User: The target is a DNA-entry nuclease from an unclassified Paenibacillus. Where does this 86-residue minibinder sit on it?

Target: MPAVEEAPIEYDKWGRMKYHPDYHFNHKKPYSLKECAYIVQNYRRGDVKNLAFLVGRTEHCLRSKVDYFRKTGKFDQLMKMDIGDWEPIEYEIS

Starting binder: SPRIMTLMEVQLALEIFEGEDLEDMDENQAKQHLRMARNLKAEVEQNPSTYQPYVAELLKRLNKLIKKIKKAIKKKRREAAARQNQ

The two are predicted to dock like this:
């Protein structure tokens, strides 16, 4: 049977997983409003790793996105947003 | 979802969409962004009483965003075609 080649798992100098297609299923896909609120509401500076896997994005991208929200004044609005039972999903590519 | 978005939610979503880095997206990711922008536009169009007096302003911004995303998609298609013809 032909072997399926899998991408190697690579880490940066802080031990954060670099982009890997098997884990980061939403990499570079646009963010929905509810996902942005979910990210902000579940963001923990000491443990972004679990959140990254839940939303399918790298830790680097999440840290950068949250910094953007803080710098542009969106963090508090997103923190207070009612997102009900929304859970992370893989976005479809149309 | 059947719930109508609030004015604040529409404004926040639009600001987030306007801030996305189109240059960093590939063609398929930009097409997804276009669908999200069109869905937000439809929300405003289908519920105008919720968003007055801001409907005209919101639609103007959404139309501008949609045009920008369409232009980015066309550029990415040209760039992909050029690479295939090397």
């Amino acid at each position: 049977m032909p072997a399926v080649e899998e991408a190697p798992i690579e880490y940066d100098k802080w031990g954060r997983m670099k982009y890997h297609p098997d884990y980061h299923f939403n990499h570079k896909k646009p963010y929905s409003l509810k996902e942005c609120a979910y990210i902000v509401q579940n963001y923990r500076r000491g443990d972004v790793k679990n959140l990254a896997f839940l939303v399918g994005r790298t830790e680097h991208c999440l840290r950068s996105k949250v910094d953007y929200f803080r710098k542009t004044g969106k963090f508090d609005q997103l923190m207070k947003m009612d997102i009900g039972d929304w859970e992370p999903i893989e976005y479809e590519i149309s | 979802s059947p719930r109508i978005m609030t004015l604040m939610e529409v404004q926040l979503a639009l600001e987030i969409f306007e801030g996305e880095d189109l240059e960093d997206m590939d063609e398929n990711q930009a097409k997804q962004h276009l669908r999200m922008a069109r869905n937000l536009k439809a929300e405003v169009e289908q519920n105008p009483s919720t968003y007055q007096p801001y409907v005209a302003e919101l639609l103007k911004r959404l139309n501008k965003l949609i045009k920008k995303i369409k232009k980015a998609i066309k550029k990415k298609r040209r760039e992909a075609a050029a690479r295939q013809n090397q």

Advisor: The binder's first helix lies against a helical patch around target L33, K74 and L78. Its next loop and second helix meet the target's H27–S32 loop and C-terminal tail. All structures and binding effects here are computed estimates, untested by experiment.

User: Say we engineer Q32→N/M36→Y into the second helix. Q32 touches target P30 and Y91 and hydrogen-bonds to the E92 backbone; M36 touches target P30 and S32. Gain, loss, or no real change?

Advisor: A large predicted loss. No reliable binding pose emerges, and neither mutation can be singled out.

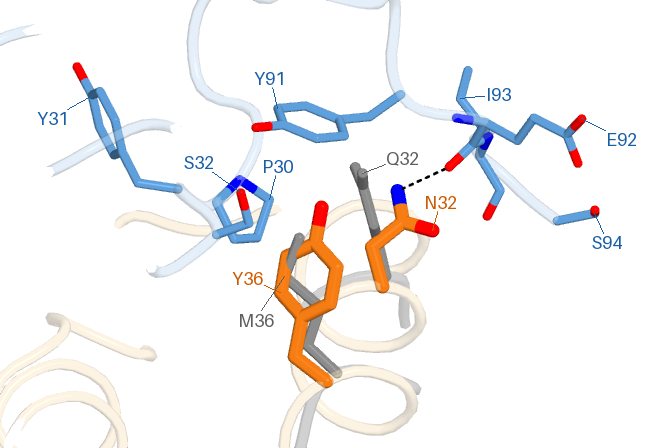
Q32→N/M36→Y near target P30–S32 and Y91–S94, with old side chains gray, new ones orange and target residues blue. The close-ups each come from a single predicted structure, whose polar contacts are dashed; the text follows the consensus of the predictions, so the two can differ.

User: In the first helix, E9 touches target L33 and M81, and L12 touches target L33, K74 and L78. Would E9→W/L12→S make binding worse or better?

Advisor: Far worse in the prediction, with no dependable placement. Serine may strip away hydrophobic contact, or tryptophan may crowd the patch.

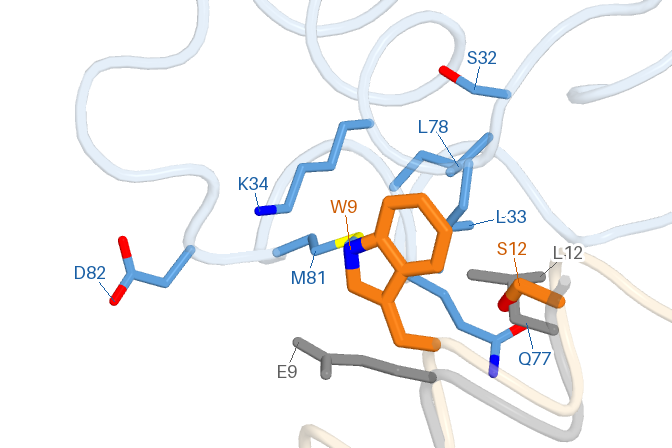
E9→W/L12→S overlaid on the earlier pose, near target L33, L78 and M81.

User: Binder M8 only grazes target Q77. How does M8→E compare with the starting design?

Advisor: It probably matches it, so the start stays. Glutamate also just brushes Q77, suggesting a peripheral position.

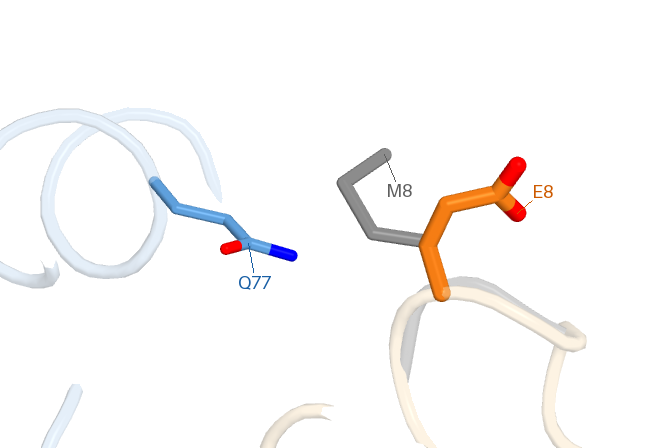
M8→E beside target Q77.

User: Binder F17 skims target Y31, and H33 rests on target P30. Would F17→H/H33→L give a stronger or weaker binder?

Advisor: Much stronger, by prediction, and this becomes the best design so far. Both positions keep their contacts, while binder I16 shifts from target K74 to target L33. Leucine may suit proline's nonpolar ring better, though neither mutation is tested alone.

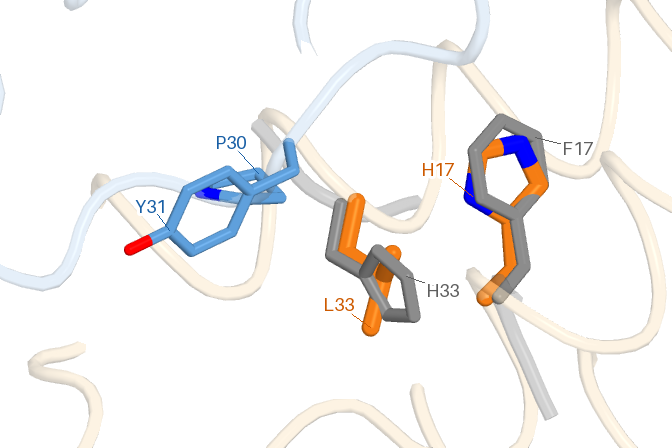
F17→H/H33→L beside target P30 and Y31.

User: Binder loop residue E20 now touches target P30 and hydrogen-bonds to the Y31 backbone; second-helix R35 bonds to target S94's backbone. Is adding E20→D/R35→N a gain or a loss?

Advisor: A predicted loss. D20 keeps those contacts and adds a salt bridge to target K65, while N35 has no lasting partner. These mixed changes don't clearly explain the decline.

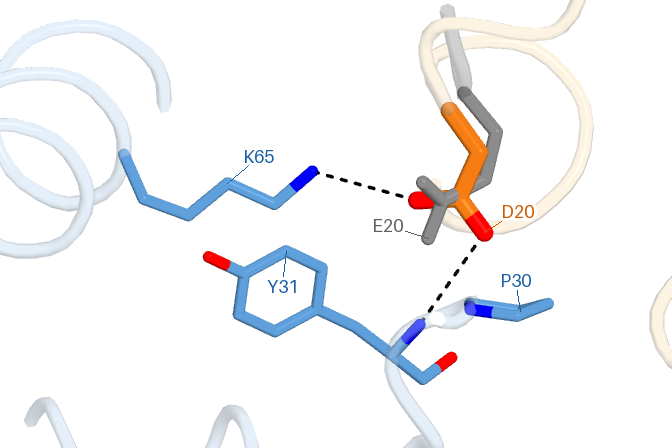
E20→D with target P30, Y31 and K65.

User: Would L12→I/R35→K make binding worse or better, given L12's contacts with target L33, K74 and L78, and R35's with target S94?

Advisor: Neither, as modeled, so it isn't kept. I12 touches target L33 and Q77, and K35 lets go of the tail. Isoleucine plausibly preserves enough hydrophobic packing.

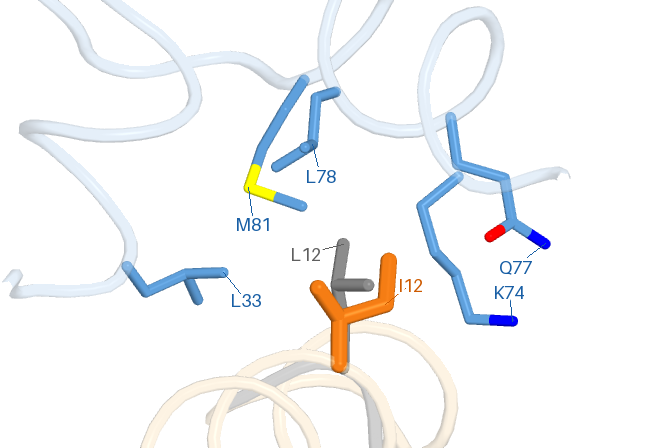
L12→I among target L33, K74, Q77 and L78.

User: First-helix E15 forms a salt bridge with target K74, and binder L33 covers target P30. Evaluate E15→P/L33→A against the best design so far.

Advisor: It probably underperforms by a wide margin, and has no convincing pose. Proline may disrupt the helix, and alanine may be too small to cover P30.

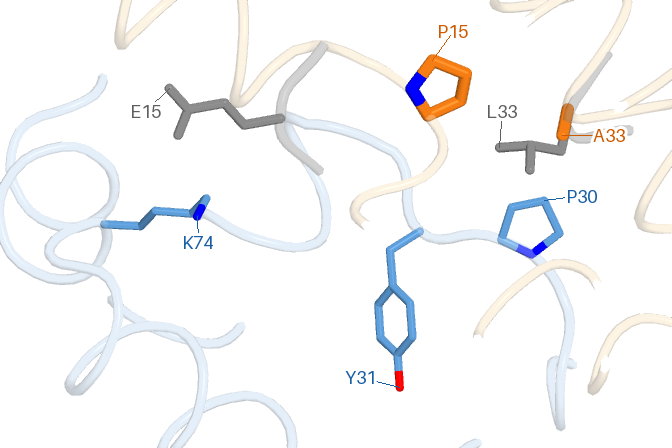
E15→P/L33→A overlaid on the earlier pose, near target P30, Y31 and K74.

User: With L12→H alone, replacing the leucine against target L33, K74 and L78, would you call the binder stronger or weaker?

Advisor: Much weaker is the prediction, and its placement becomes uncertain. A polar ring seems poorly suited to this largely hydrophobic patch, which accepts leucine or isoleucine.

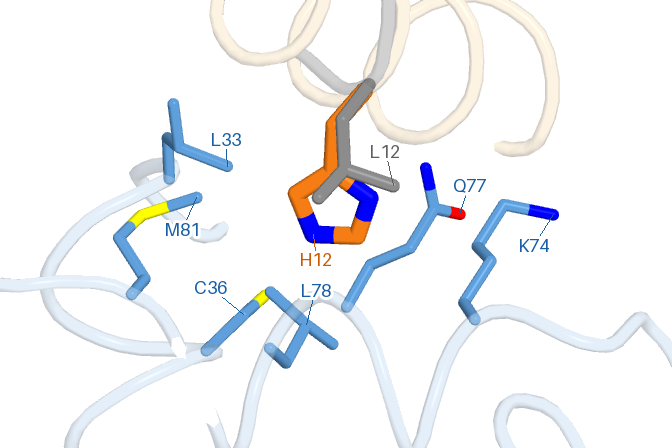
L12→H overlaid on the earlier pose, among target L33, C36, K74 and L78.

User: Binder Q32 currently touches target K29 and P30 and bonds to the E92 backbone. Say we make Q32→N by itself. Gain or loss?

Advisor: A large computed loss. N32 keeps P30 and the hydrogen bond but loses K29, and binder M36 leaves target S32. The shorter polar side chain probably fills the space between loop and tail poorly.

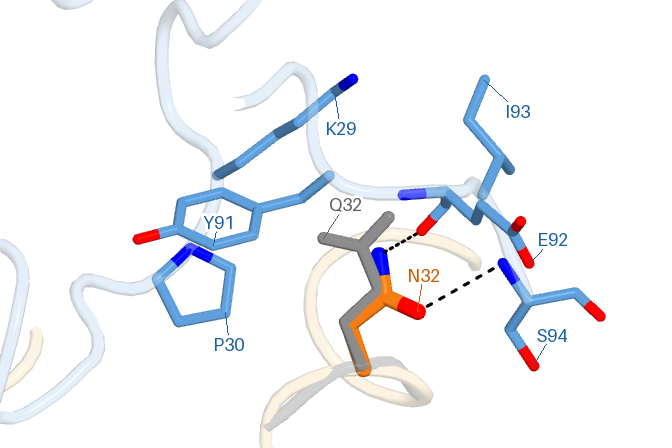
Q32→N with target K29, P30 and Y91–S94.

User: Would R35→K alone, replacing the arginine bonded to target S94, worsen or improve binding?

Advisor: Neither is expected, and R35 stays. Lysine makes no persistent contact, while binder M36 picks up target Y31. The S94 bond appears dispensable.

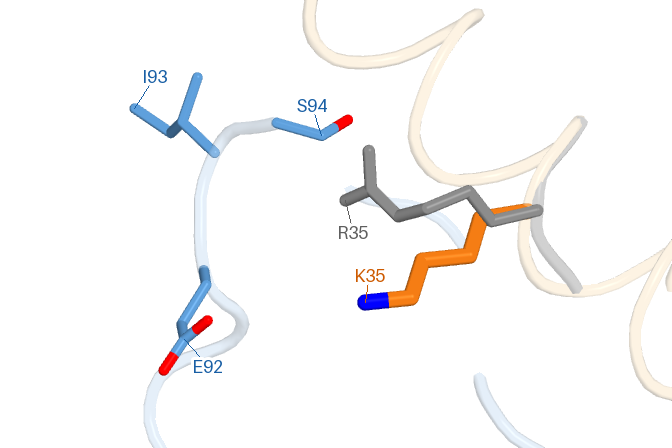
R35→K beside target E92, I93 and S94.

User: Evaluate Q32→I, replacing the glutamine that meets target K29, P30 and the E92 backbone.

Advisor: It probably outperforms the best design so far, and is carried forward. I32 gives up the hydrogen bond but nestles against target K29, P30, Y91, E92 and I93, while binder R35 now bonds to that E92 backbone. Broad nonpolar packing seems to serve better here than either amide.

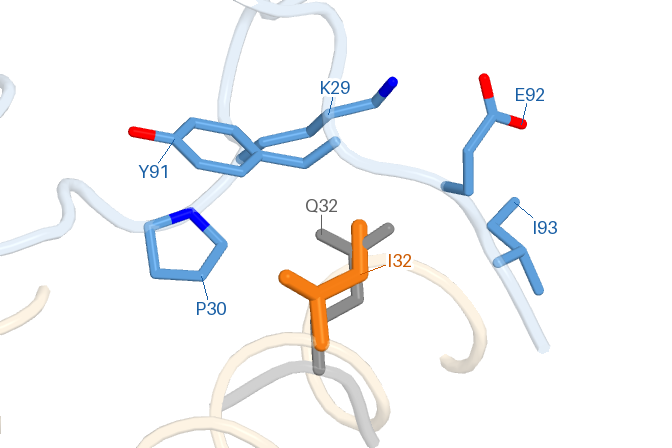
Q32→I among target K29, P30 and Y91–I93.

User: Binder E9 lies against target L33 and M81, and E15 pairs with target K74. Stronger or weaker with E9→Y/E15→A?

Advisor: Much weaker, as modeled. Y9 keeps both contacts, but A15 only grazes target Y68 and K74. Binder I16 loses target K74, I32 loses target Y91, and R3 loses a hydrogen bond to target D82. The missing salt bridge may matter, but so may tyrosine's bulk.

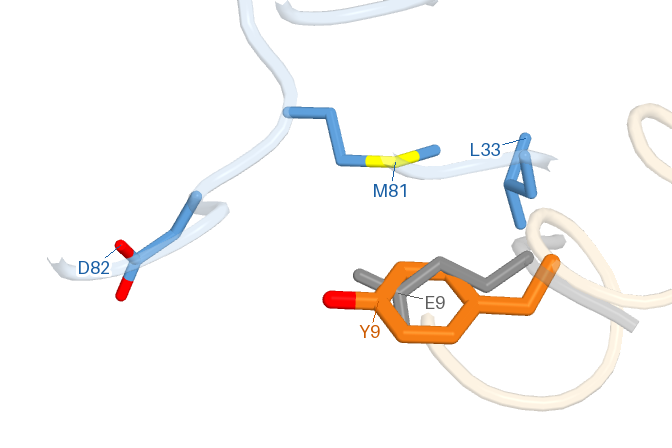
E9→Y beside target L33, M81 and D82.

User: Say we introduce E9→V/G19→Y. E9 touches target L33 and M81, while G19, ending the first helix, hardly reaches target Y68. Gain or loss?

Advisor: A large predicted loss, leaving no trustworthy pose. Valine favors helices less, and tyrosine may not fit where glycine does; this step cannot separate them.

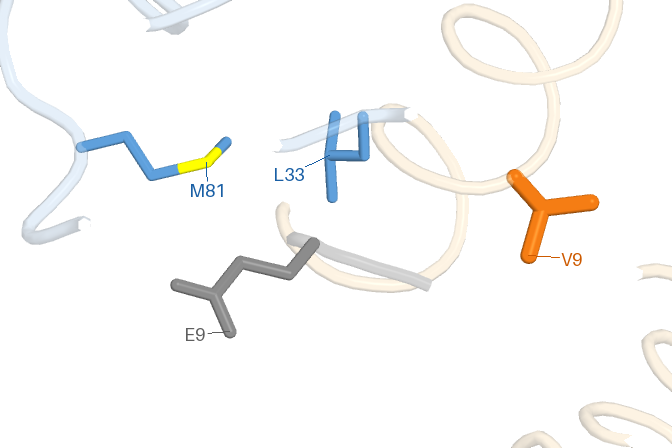
E9→V overlaid on the earlier pose, near target L33 and M81.

User: First-helix A13 sits against target L33, and R35 bonds to target E92. Would A13→V/R35→E be worse or better?

Advisor: Far worse, the prediction says, with no settled arrangement. Valine could crowd a close contact, or glutamate could be repelled by target E92.

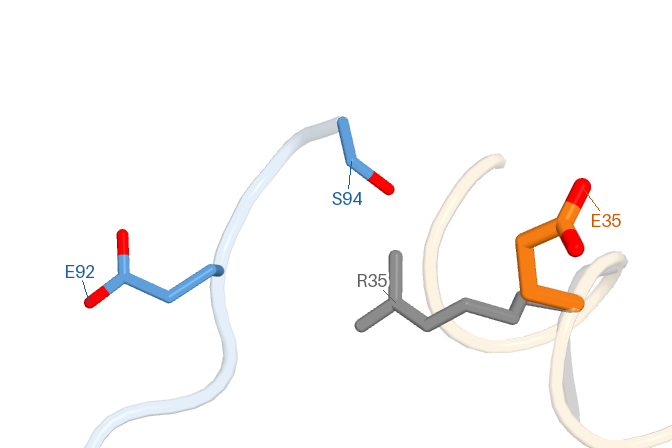
R35→E overlaid on the earlier pose, near target E92 and S94.

User: Binder E20 now meets target P30, Y31 and K65, and M36 spans target P30, Y31, S32 and Y91. How does E20→Q/M36→S compare?

Advisor: It probably underperforms the best design so far. Q20 keeps its loop contacts but lacks the K65 salt bridge, S36 touches nothing consistently, and binder R3 and E9 lose their contacts. Lost charge and lost hydrophobic surface could both contribute.

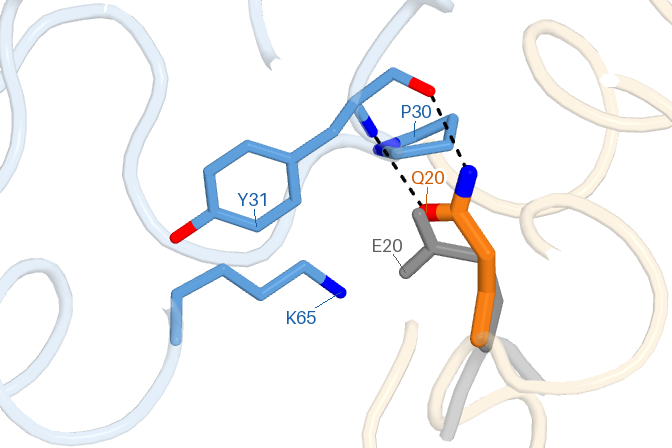
E20→Q with target P30, Y31 and K65.

User: If A13→K replaces the alanine against target L33, is the binder stronger or weaker?

Advisor: Weaker, by prediction. K13 still touches target L33, but binder E15 trades its salt bridge with target K74 for contacts with target Y68. Binder E9 also loses target M81, and R3 loses target D82. The longer side chain may nudge the helix out of position.

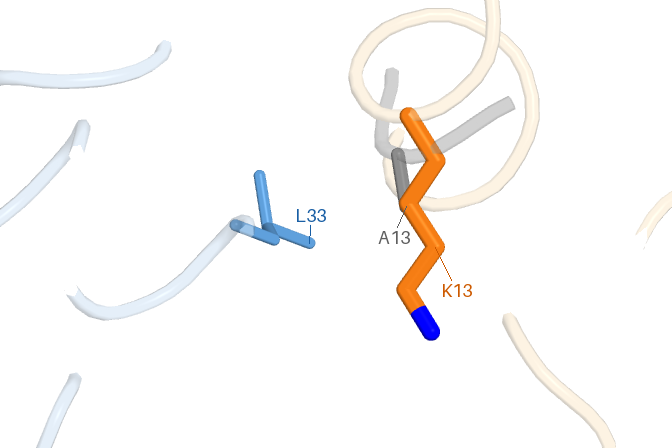
A13→K beside target L33.

User: Which design comes out best overall, and what does this target want?

Advisor: The design carrying F17→H/Q32→I/H33→L, predicted to bind far better than the start: SPRIMTLMEVQLALEIHEGEDLEDMDENQAKILLRMARNLKAEVEQNPSTYQPYVAELLKRLNKLIKKIKKAIKKKRREAAARQNQ

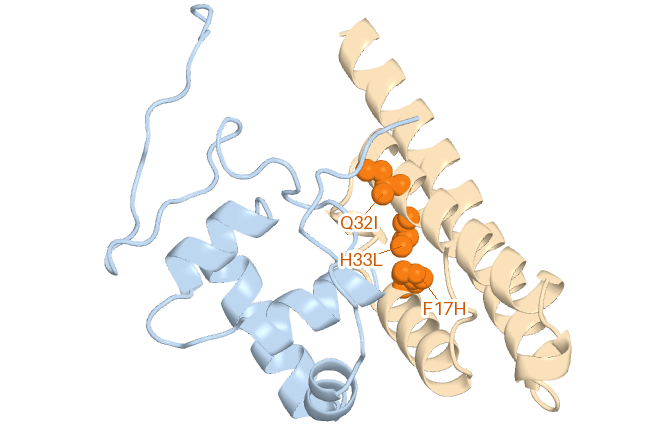
The final complex, with the target pale blue, the binder pale orange and the side chains of F17→H/Q32→I/H33→L as orange spheres.

The predictions favor two hydrophobic contact areas bordered by charge pairs. On the binder's second helix, I32, L33 and M36 surround target P30, with I32 also reaching the tail. Isoleucine at 32 is the only gain isolated to one mutation; leucine at 33 arrives together with H17. On the first helix, they favor leucine or isoleucine at 12 and a small alanine at 13, against target L33.

Binder E15 and E20 complement target K74 and K65 and, like E9, look worth keeping, though that evidence comes from paired mutations. Binder position 8 tolerates glutamate, and 35 tolerates lysine, at least alongside Q32. The predictions argue against histidine at 12, lysine at 13 and asparagine at 32, and more tentatively against proline within the first helix or shrinking the side chains at 33 and 36.